Substitution series in a nanobody designed against ribonuclease P protein

The target is the ribonuclease P protein component from Alcaligenaceae.

Target sequence: MSGAKFPKSARLLRPNEFTQALRGKRIGRGAFFMLNRYIHYSAPDSSARLGLVIAKRHAPKAASRNAIKRVIRESFRVRRHELAPGDYVVRLHCKIPACSLTELKKITRQELDSLFDSAK

Starting nanobody, numbered sequentially rather than by an antibody scheme: QLQLVETGGGLVKPGGSLRLSCVVSGFIFDFALTAWVRQAPGKELEWVSSIFGDADLIYYEDSVKGRFTISTDNAKNTLYLQMSSLKPEDTAVYYCARLEFGGPFRTYWGQGTQVTVSS

All structures and binding outcomes described here are computational predictions, not experimental measurements.

Step 1. The starting nanobody, the first baseline, receives Leu33Ile in CDR1 and Asp56Phe in CDR2. Leu33 rests against target Pro15, while Asp56 grazes a target patch that includes Lys56, Arg65 and Lys69. Predicted recognition of the target is poorer than in the baseline. The variant cannot be placed reliably, but exchanging a carboxylate for a phenyl ring plausibly suits these basic surroundings poorly.

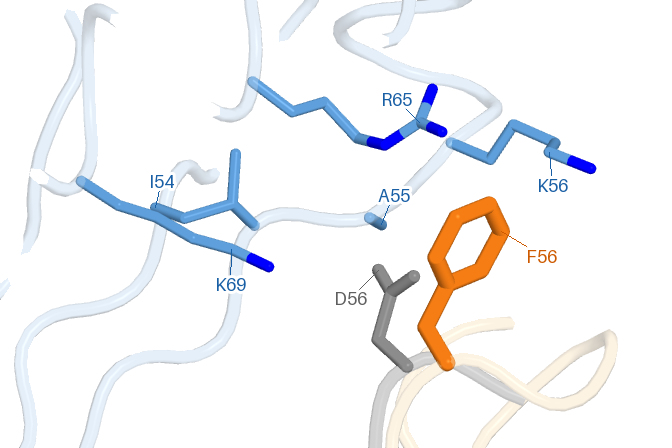
Binder Asp56Phe beside target Lys56, Arg65 and Lys69, with the old side chain in gray, the new one in orange and target residues in blue. Each close-up shows one of several predicted models, with close polar atoms joined by dashes; the text goes by what most predictions agree on, which may be fewer bonds.

Step 2. Phe31Trp in CDR1 is paired with Phe101Tyr in CDR3. Both original rings contact target Leu22, with Phe31 also reaching target Arg91 and Phe101 target Thr19. In a word, the computed outcome is worse. No dependable binding geometry emerges; one or both of the larger, more polar rings may fit badly around target Leu22.

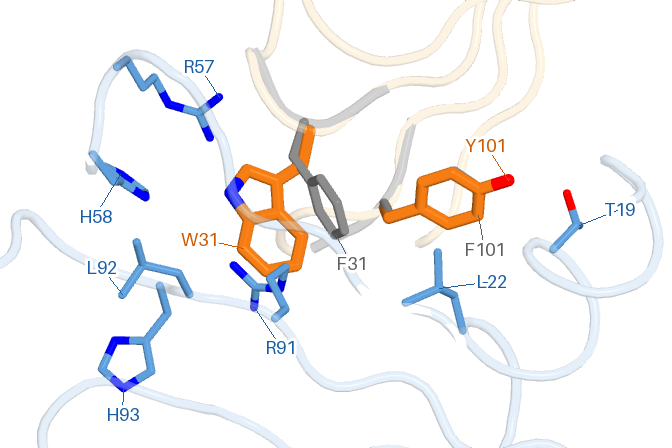
Binder Phe31Trp and Phe101Tyr near target Thr19, Leu22, Arg57 and Arg91.

Step 3. The binder takes Leu57Phe and Tyr59Phe in CDR2 and Phe105Leu in CDR3. Leu57 lies against target Phe18 and Phe105 against target Arg23, while Tyr59 contacts target Arg14 and Pro15 and hydrogen-bonds to the arginine. On this prediction, the substitutions would weaken binding. The new contacts are uncertain, leaving crowding at position 57, the missing hydroxyl and the lost ring at 105 as possible causes.

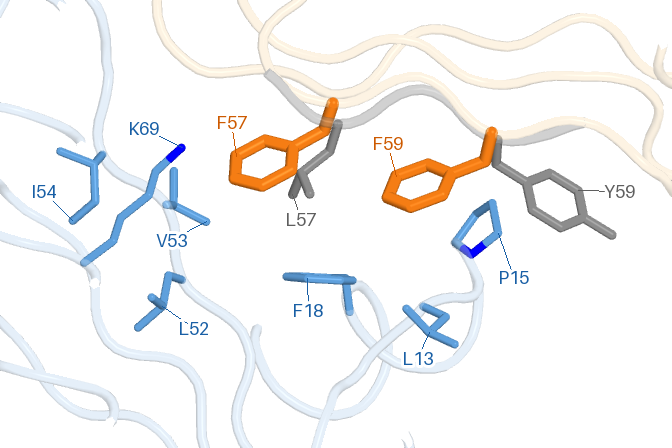
Binder Leu57Phe and Tyr59Phe with target Leu13, Pro15, Phe18 and Val53.

Step 4. Asp30Gly in CDR1 and Asp54Ser in CDR2 each remove a negative charge. Asp30 forms a salt bridge with target Arg57, and Asp54 lies against target Lys56, hydrogen-bonding to its backbone. In terms of predicted binding, the pair is a setback from the baseline. The complex is poorly defined, but reduced attraction to this basic target loop is a reasonable inference.

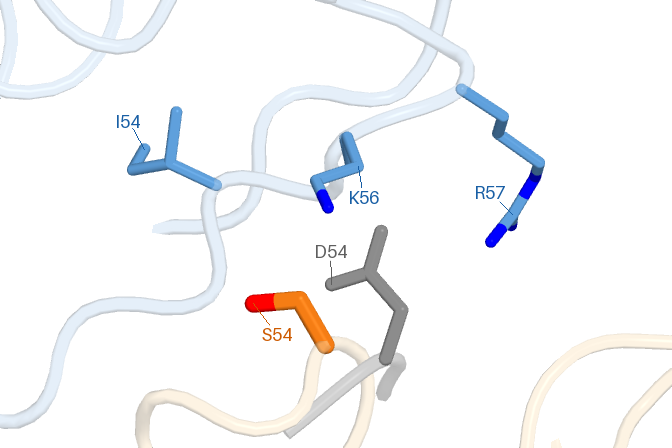
Binder Asp54Ser next to target Ile54, Lys56 and Arg57.

Step 5. Asp30Asn and Phe31Tyr are combined with Ser50Arg in CDR2. Binder Asp30 pairs with target Arg57, Phe31 contacts target Leu22 and Arg91, and Ser50 only brushes target Pro15. The modelled consequence is that binding worsens. With no trustworthy arrangement to inspect, one possible explanation is that losing an acid and adding a bulky cation opposes the target's positive charge.

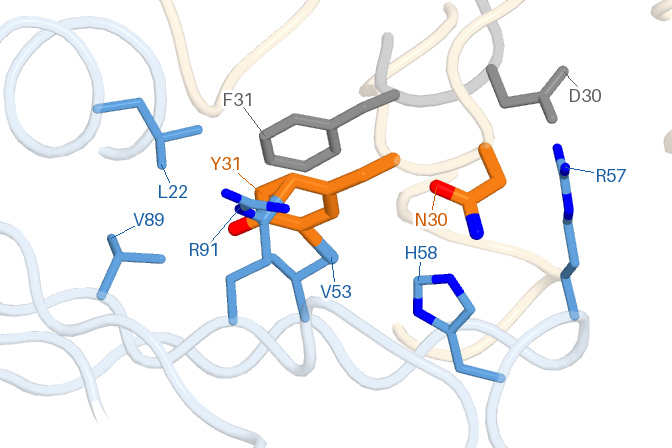
Binder Phe31Tyr and Asp30Asn with target Leu22, Val53, Arg57 and Arg91.

Step 6. Leu99Gln and Phe105Asp make CDR3 more polar where it meets a target helix, Leu99 at target Thr19 and Phe105 at target Arg23. The variant is predicted to be a worse binder than the baseline. Its placement is unresolved; although aspartate could pair with the arginine, the loss of nonpolar packing may outweigh that benefit. The starting design remains the baseline.

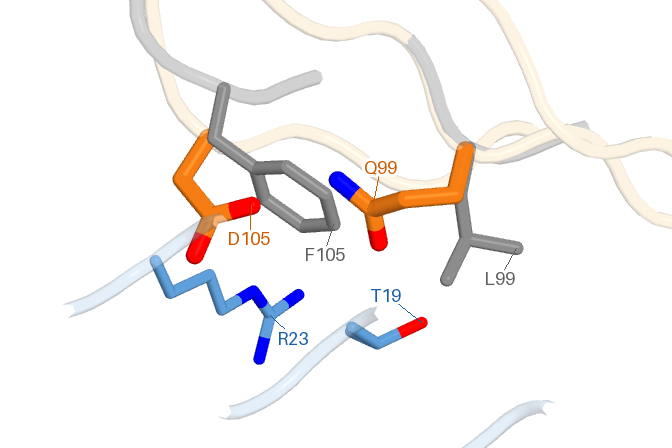
Binder Leu99Gln and Phe105Asp opposite target Thr19 and Arg23.

Step 7. Phe52Ile and Leu57Val put smaller, β-branched side chains into CDR2. Phe52 contacts target Phe18, Leu22 and Val53, and Leu57 contacts target Phe18. Predicted recognition improves over the baseline, and both substitutions are carried forward. Ile52 keeps target Phe18 and Val53 but releases Leu22, while Val57 now reaches target Val53 as well as Phe18. Binder Asp56 gains a salt bridge with target Lys69, and the Phe105 backbone hydrogen-bonds to target Arg23. The compact pair may let the nanobody settle more closely onto this hydrophobic patch.

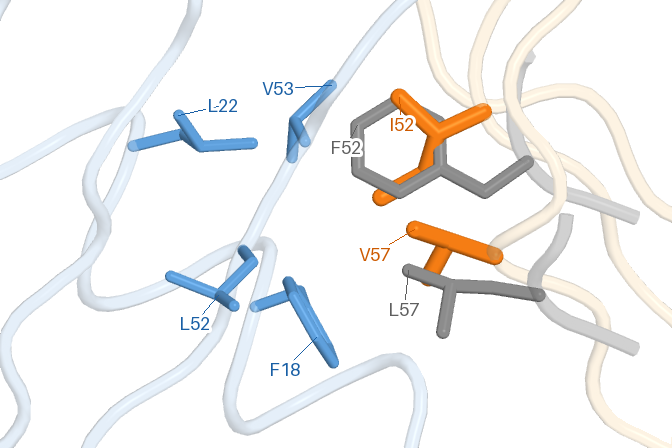
Binder Phe52Ile and Leu57Val with target Phe18, Leu22, Leu52 and Val53.

Step 8. Asp56Ser is made together with Arg106Leu in CDR3. Asp56 forms the salt bridge with target Lys69, and Arg106 makes a backbone hydrogen bond to target Arg23. Put briefly, the predicted outcome is far worse. No reliable complex is obtained. Loss of the acid may contribute, while leucine, which could in principle keep a backbone bond, might alter the loop's shape.

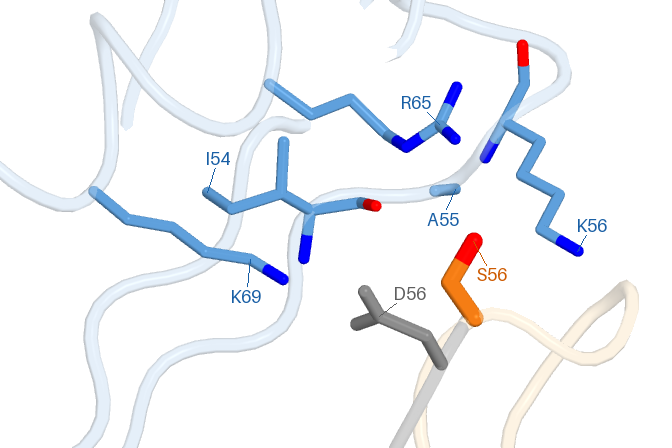
Binder Asp56Ser near target Lys56, Arg65 and Lys69.

Step 9. Ser50Ala accompanies Asp56Ser, altering the binder's marginal contact with target Pro15 and its ion pair with target Lys69, respectively. On this prediction, binding would be much weaker. The new contacts cannot be assigned. Asp56Ser is common to this step and the previous one, which casts suspicion on the lost carboxylate, although it is never tested alone.

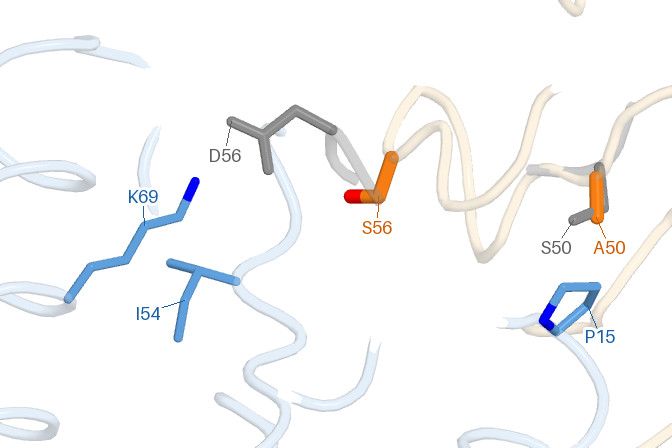
Binder Asp56Ser and Ser50Ala with target Pro15, Ile54 and Lys69.

Step 10. CDR2 receives Asp54Gln and Val57Tyr. In the baseline, Asp54 hydrogen-bonds to the backbone of target Lys56 and Arg57 and forms a salt bridge with the latter, while Val57 sits on target Phe18 and Val53. For computed binding, this is a large setback. The variant finds no well-defined position; glutamine may be too long for the loop and lacks the charge, and tyrosine may overfill the hydrophobic patch.

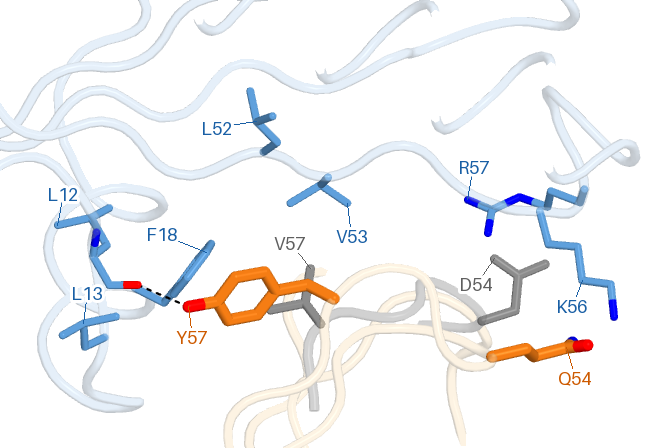
Binder Val57Tyr and Asp54Gln with target Phe18, Val53, Lys56 and Arg57.

Step 11. Ser50Leu and Asp54Trp add hydrophobic bulk to CDR2. Ser50 skims target Pro15, and Asp54 engages the target loop at Lys56 and Arg57. The expected consequence is that binding worsens sharply. The geometry is uncertain, but tryptophan cannot reproduce a carboxylate's charge or accept its hydrogen bonds, and leucine may crowd the proline.

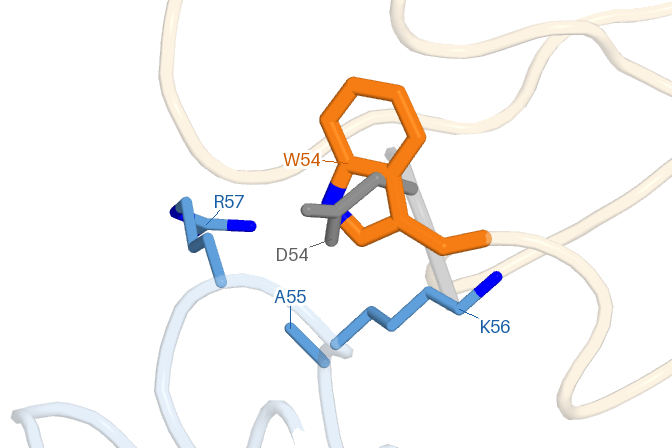
Binder Asp54Trp beside target Ala55, Lys56 and Arg57.

Step 12. Ile52Tyr and Leu99Trp replace aliphatic binder residues with aromatic ones. Ile52 contacts target Phe18 and Val53, and Leu99 contacts target Thr19. The variant is modelled as a far worse binder than the baseline. It has no convincing placement, and either ring could be holding the surfaces apart, consistent with the preference for smaller residues suggested by step 7.

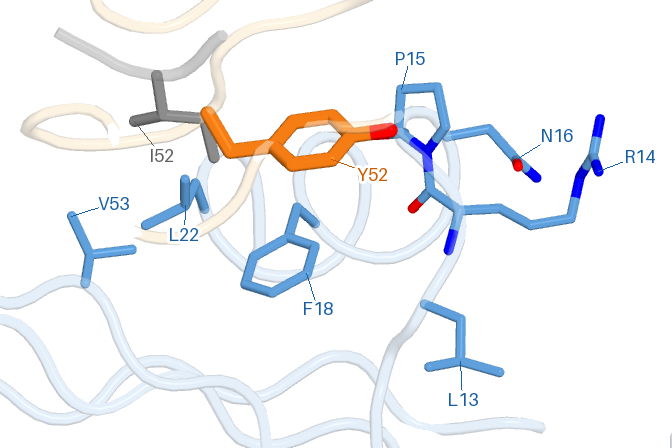
Binder Ile52Tyr among target Pro15, Phe18, Leu22 and Val53.

Step 13. Phe31Trp is combined with Glu100Ala in CDR3. Phe31 now lies against target Leu22, Val53 and Arg91, whereas Glu100 makes only glancing contact with target Arg23. Predicted recognition is much poorer than in the baseline. The interface cannot be described with confidence; the indole may be too large, or removing an acid may reduce attraction to the basic target.

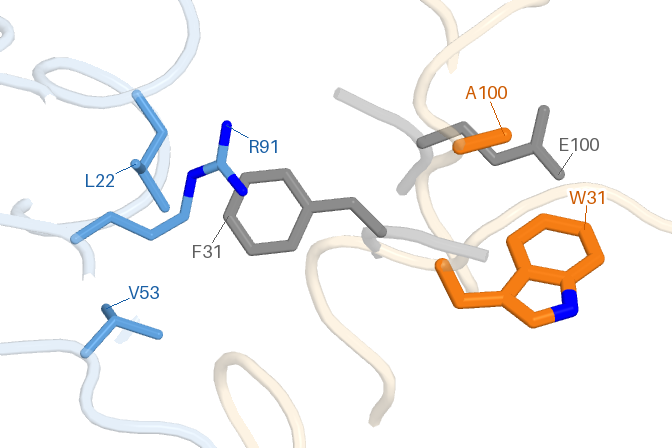
Binder Phe31Trp and Glu100Ala with target Leu22, Val53 and Arg91.

Step 14. Asp54Asn, Asp56Glu and Val57Leu are chemically conservative substitutions in CDR2. Asp54 engages target Lys56 and Arg57, Asp56 pairs with target Lys69, and Val57 contacts target Phe18 and Val53. In short, the computed result is far worse. No clear binding mode emerges, but the result suggests that this loop is sensitive to the loss of a charge or to small increases in side-chain length.

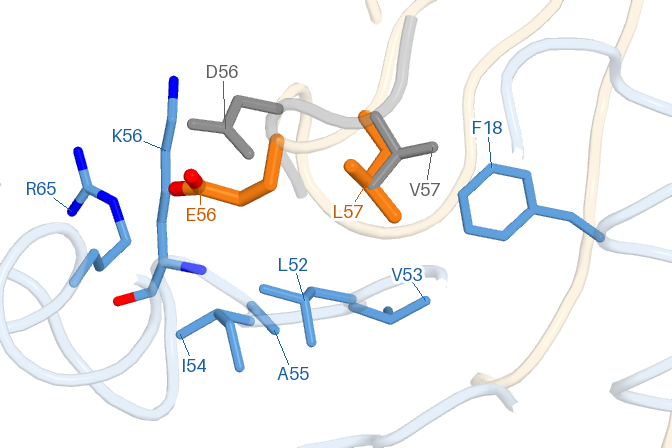
Binder Val57Leu and Asp56Glu with target Phe18, Val53, Lys56 and Arg65.

Step 15. Phe31Tyr and Ser50Arg are introduced with binder Asp30 left in place. Phe31 contacts target Leu22, Val53 and Arg91, and Ser50 sits at the edge of target Pro15. On this prediction, the pair would make binding much weaker. Contacts are again indeterminate. The pair is unfavorable even without the Asp30Asn of step 5, perhaps because the arginine or the added hydroxyl is hard to accommodate.

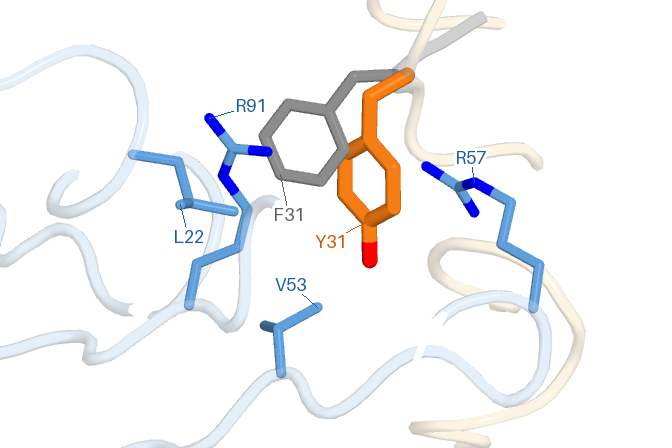
Binder Phe31Tyr near target Leu22, Val53, Arg57 and Arg91.

Step 16. Gly53Gln in CDR2 is paired with Thr107Gln in CDR3. Gly53 has no consistent contact with the target, and Thr107 hydrogen-bonds to target Arg23. In terms of predicted binding, the pair is an improvement and enters the baseline. Neither glutamine touches the target steadily, so their own contacts do not explain the gain. Elsewhere, binder Ser50 settles against target Pro15, Ala55 meets target Val53, and Asp54 forms a backbone-to-backbone hydrogen bond with target Lys56. Meanwhile, binder Asp56 loses its salt bridge to target Lys69, Val57 its contact with target Val53, and Phe105 its backbone bond to target Arg23. Replacing the flexible glycine may favor a different CDR2 conformation.

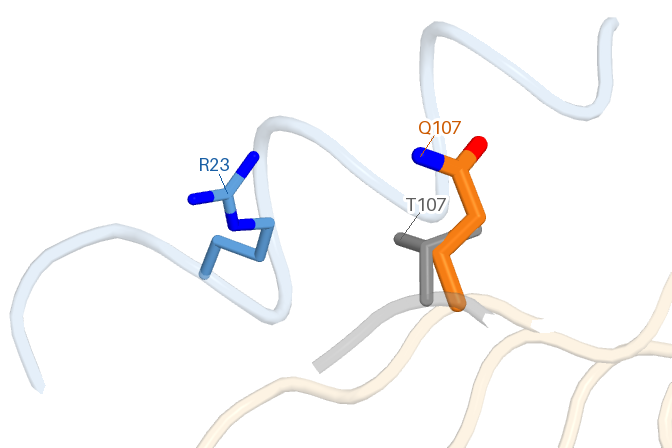
Binder Thr107Gln beside target Arg23.

Step 17. The binder takes Phe31Trp, Tyr59Asp and Phe105Tyr. Phe31 contacts target Leu22, Val53 and Arg91; Tyr59 covers target Arg14 and Pro15, hydrogen-bonding to the former; and Phe105 spans target Thr19 and Arg23. The modelled consequence is that binding worsens. The nanobody shifts: Trp31 has no steady partner, Tyr105 retains only target Arg23, and Asp59 keeps target Pro15 while forming a salt bridge with Arg14. Binder Ile52 trades target Val53 for Pro15, framework Trp47 leaves that proline, and the Asp54 backbone bond moves from target Lys56 to Ile54. The new ion pair apparently cannot offset the lost aromatic packing.

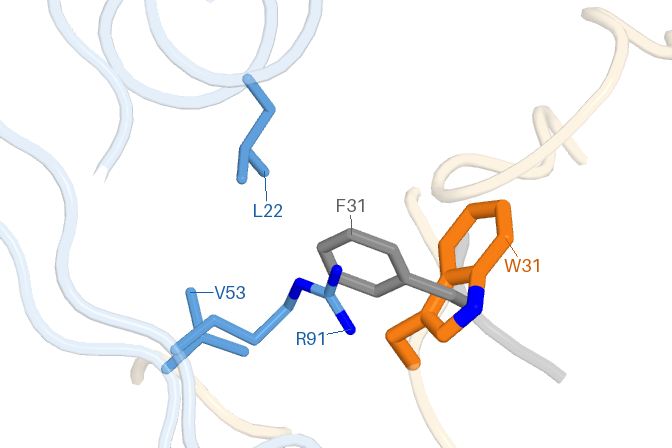
Binder Phe31Trp with target Leu22, Val53 and Arg91.

Step 18. CDR3 receives Phe101Thr, Gly102Glu and Gln107Asp. Phe101 lies across target Thr19, Leu22 and Arg23, whereas Gly102 and Gln107 make no persistent contact. The variant is predicted to be a better binder than the baseline, and all three substitutions are kept. Thr101 touches only target Leu22, Glu102 forms salt bridges with target Arg57 and Arg91, and Asp107 pairs with target Arg23. The binder's Glu100 backbone also bonds to that arginine, while Phe31 leaves target Leu22, Val53 and Arg91 for Arg57. Charge pairing probably outweighs the reduced packing, though no substitution is isolated.

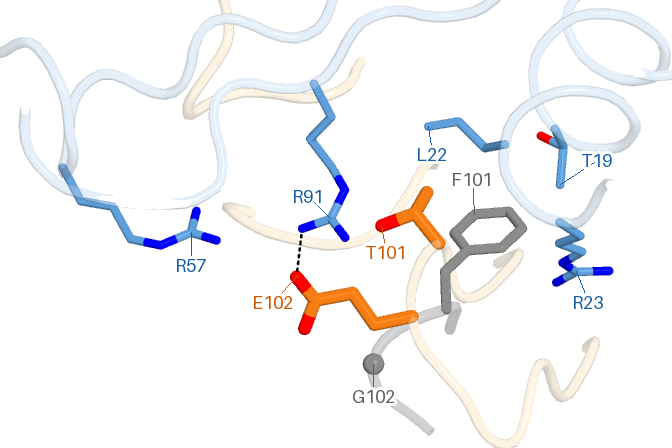
Binder Phe101Thr and Gly102Glu with target Thr19, Leu22, Arg23, Arg57 and Arg91.

The best design overall is that of step 18, which differs from the start by Phe52Ile, Gly53Gln, Leu57Val, Phe101Thr, Gly102Glu and Thr107Asp. Its predicted binding is far better than that of the starting nanobody, and its interface is modelled with moderate confidence.

Final sequence: QLQLVETGGGLVKPGGSLRLSCVVSGFIFDFALTAWVRQAPGKELEWVSSIIQDADVIYYEDSVKGRFTISTDNAKNTLYLQMSSLKPEDTAVYYCARLETEGPFRDYWGQGTQVTVSS

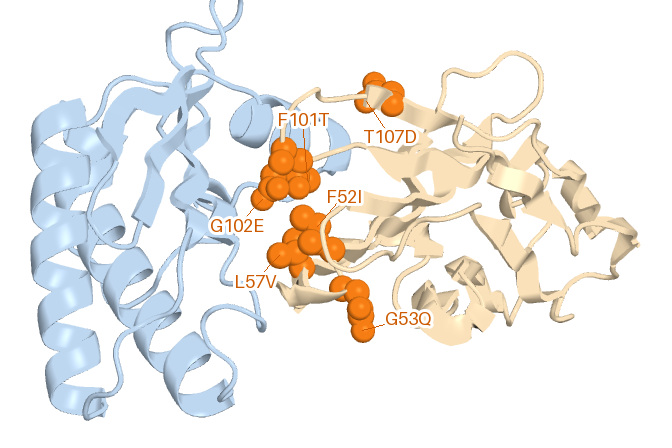
The whole final complex, with the target in pale blue, the binder in pale orange and side chains that differ from the start as orange spheres.

The predictions favor a binder that surrounds compact hydrophobic contacts with acidic side chains, although each positional preference is inferred from grouped substitutions. Binder Asp54 meets the backbone and charge of the target's Lys56–Arg57 loop, Asp56 pairs with target Lys56, Glu102 with target Arg57 and Arg91, and Asp107 with target Arg23. At the hydrophobic center, small aliphatic residues are favored: binder Ile52 and Val57 on target Phe18, alongside Ala55 on target Val53.

Along the target helix, the favored design keeps Leu33, Trp47, a small Ser50 and aromatic Tyr59 around target Pro15, with Leu99 on target Thr19, Thr101 on target Leu22 and Phe105 on target Arg23. It also keeps Phe31, as every variant with tryptophan or tyrosine there ranks lower. The predictions argue against bulky residues at binder positions 50, 52 and 57, against replacing the aspartates at 54 and 56, and against exchanging the rings at 59 and 105 for acids merely because a target arginine is nearby.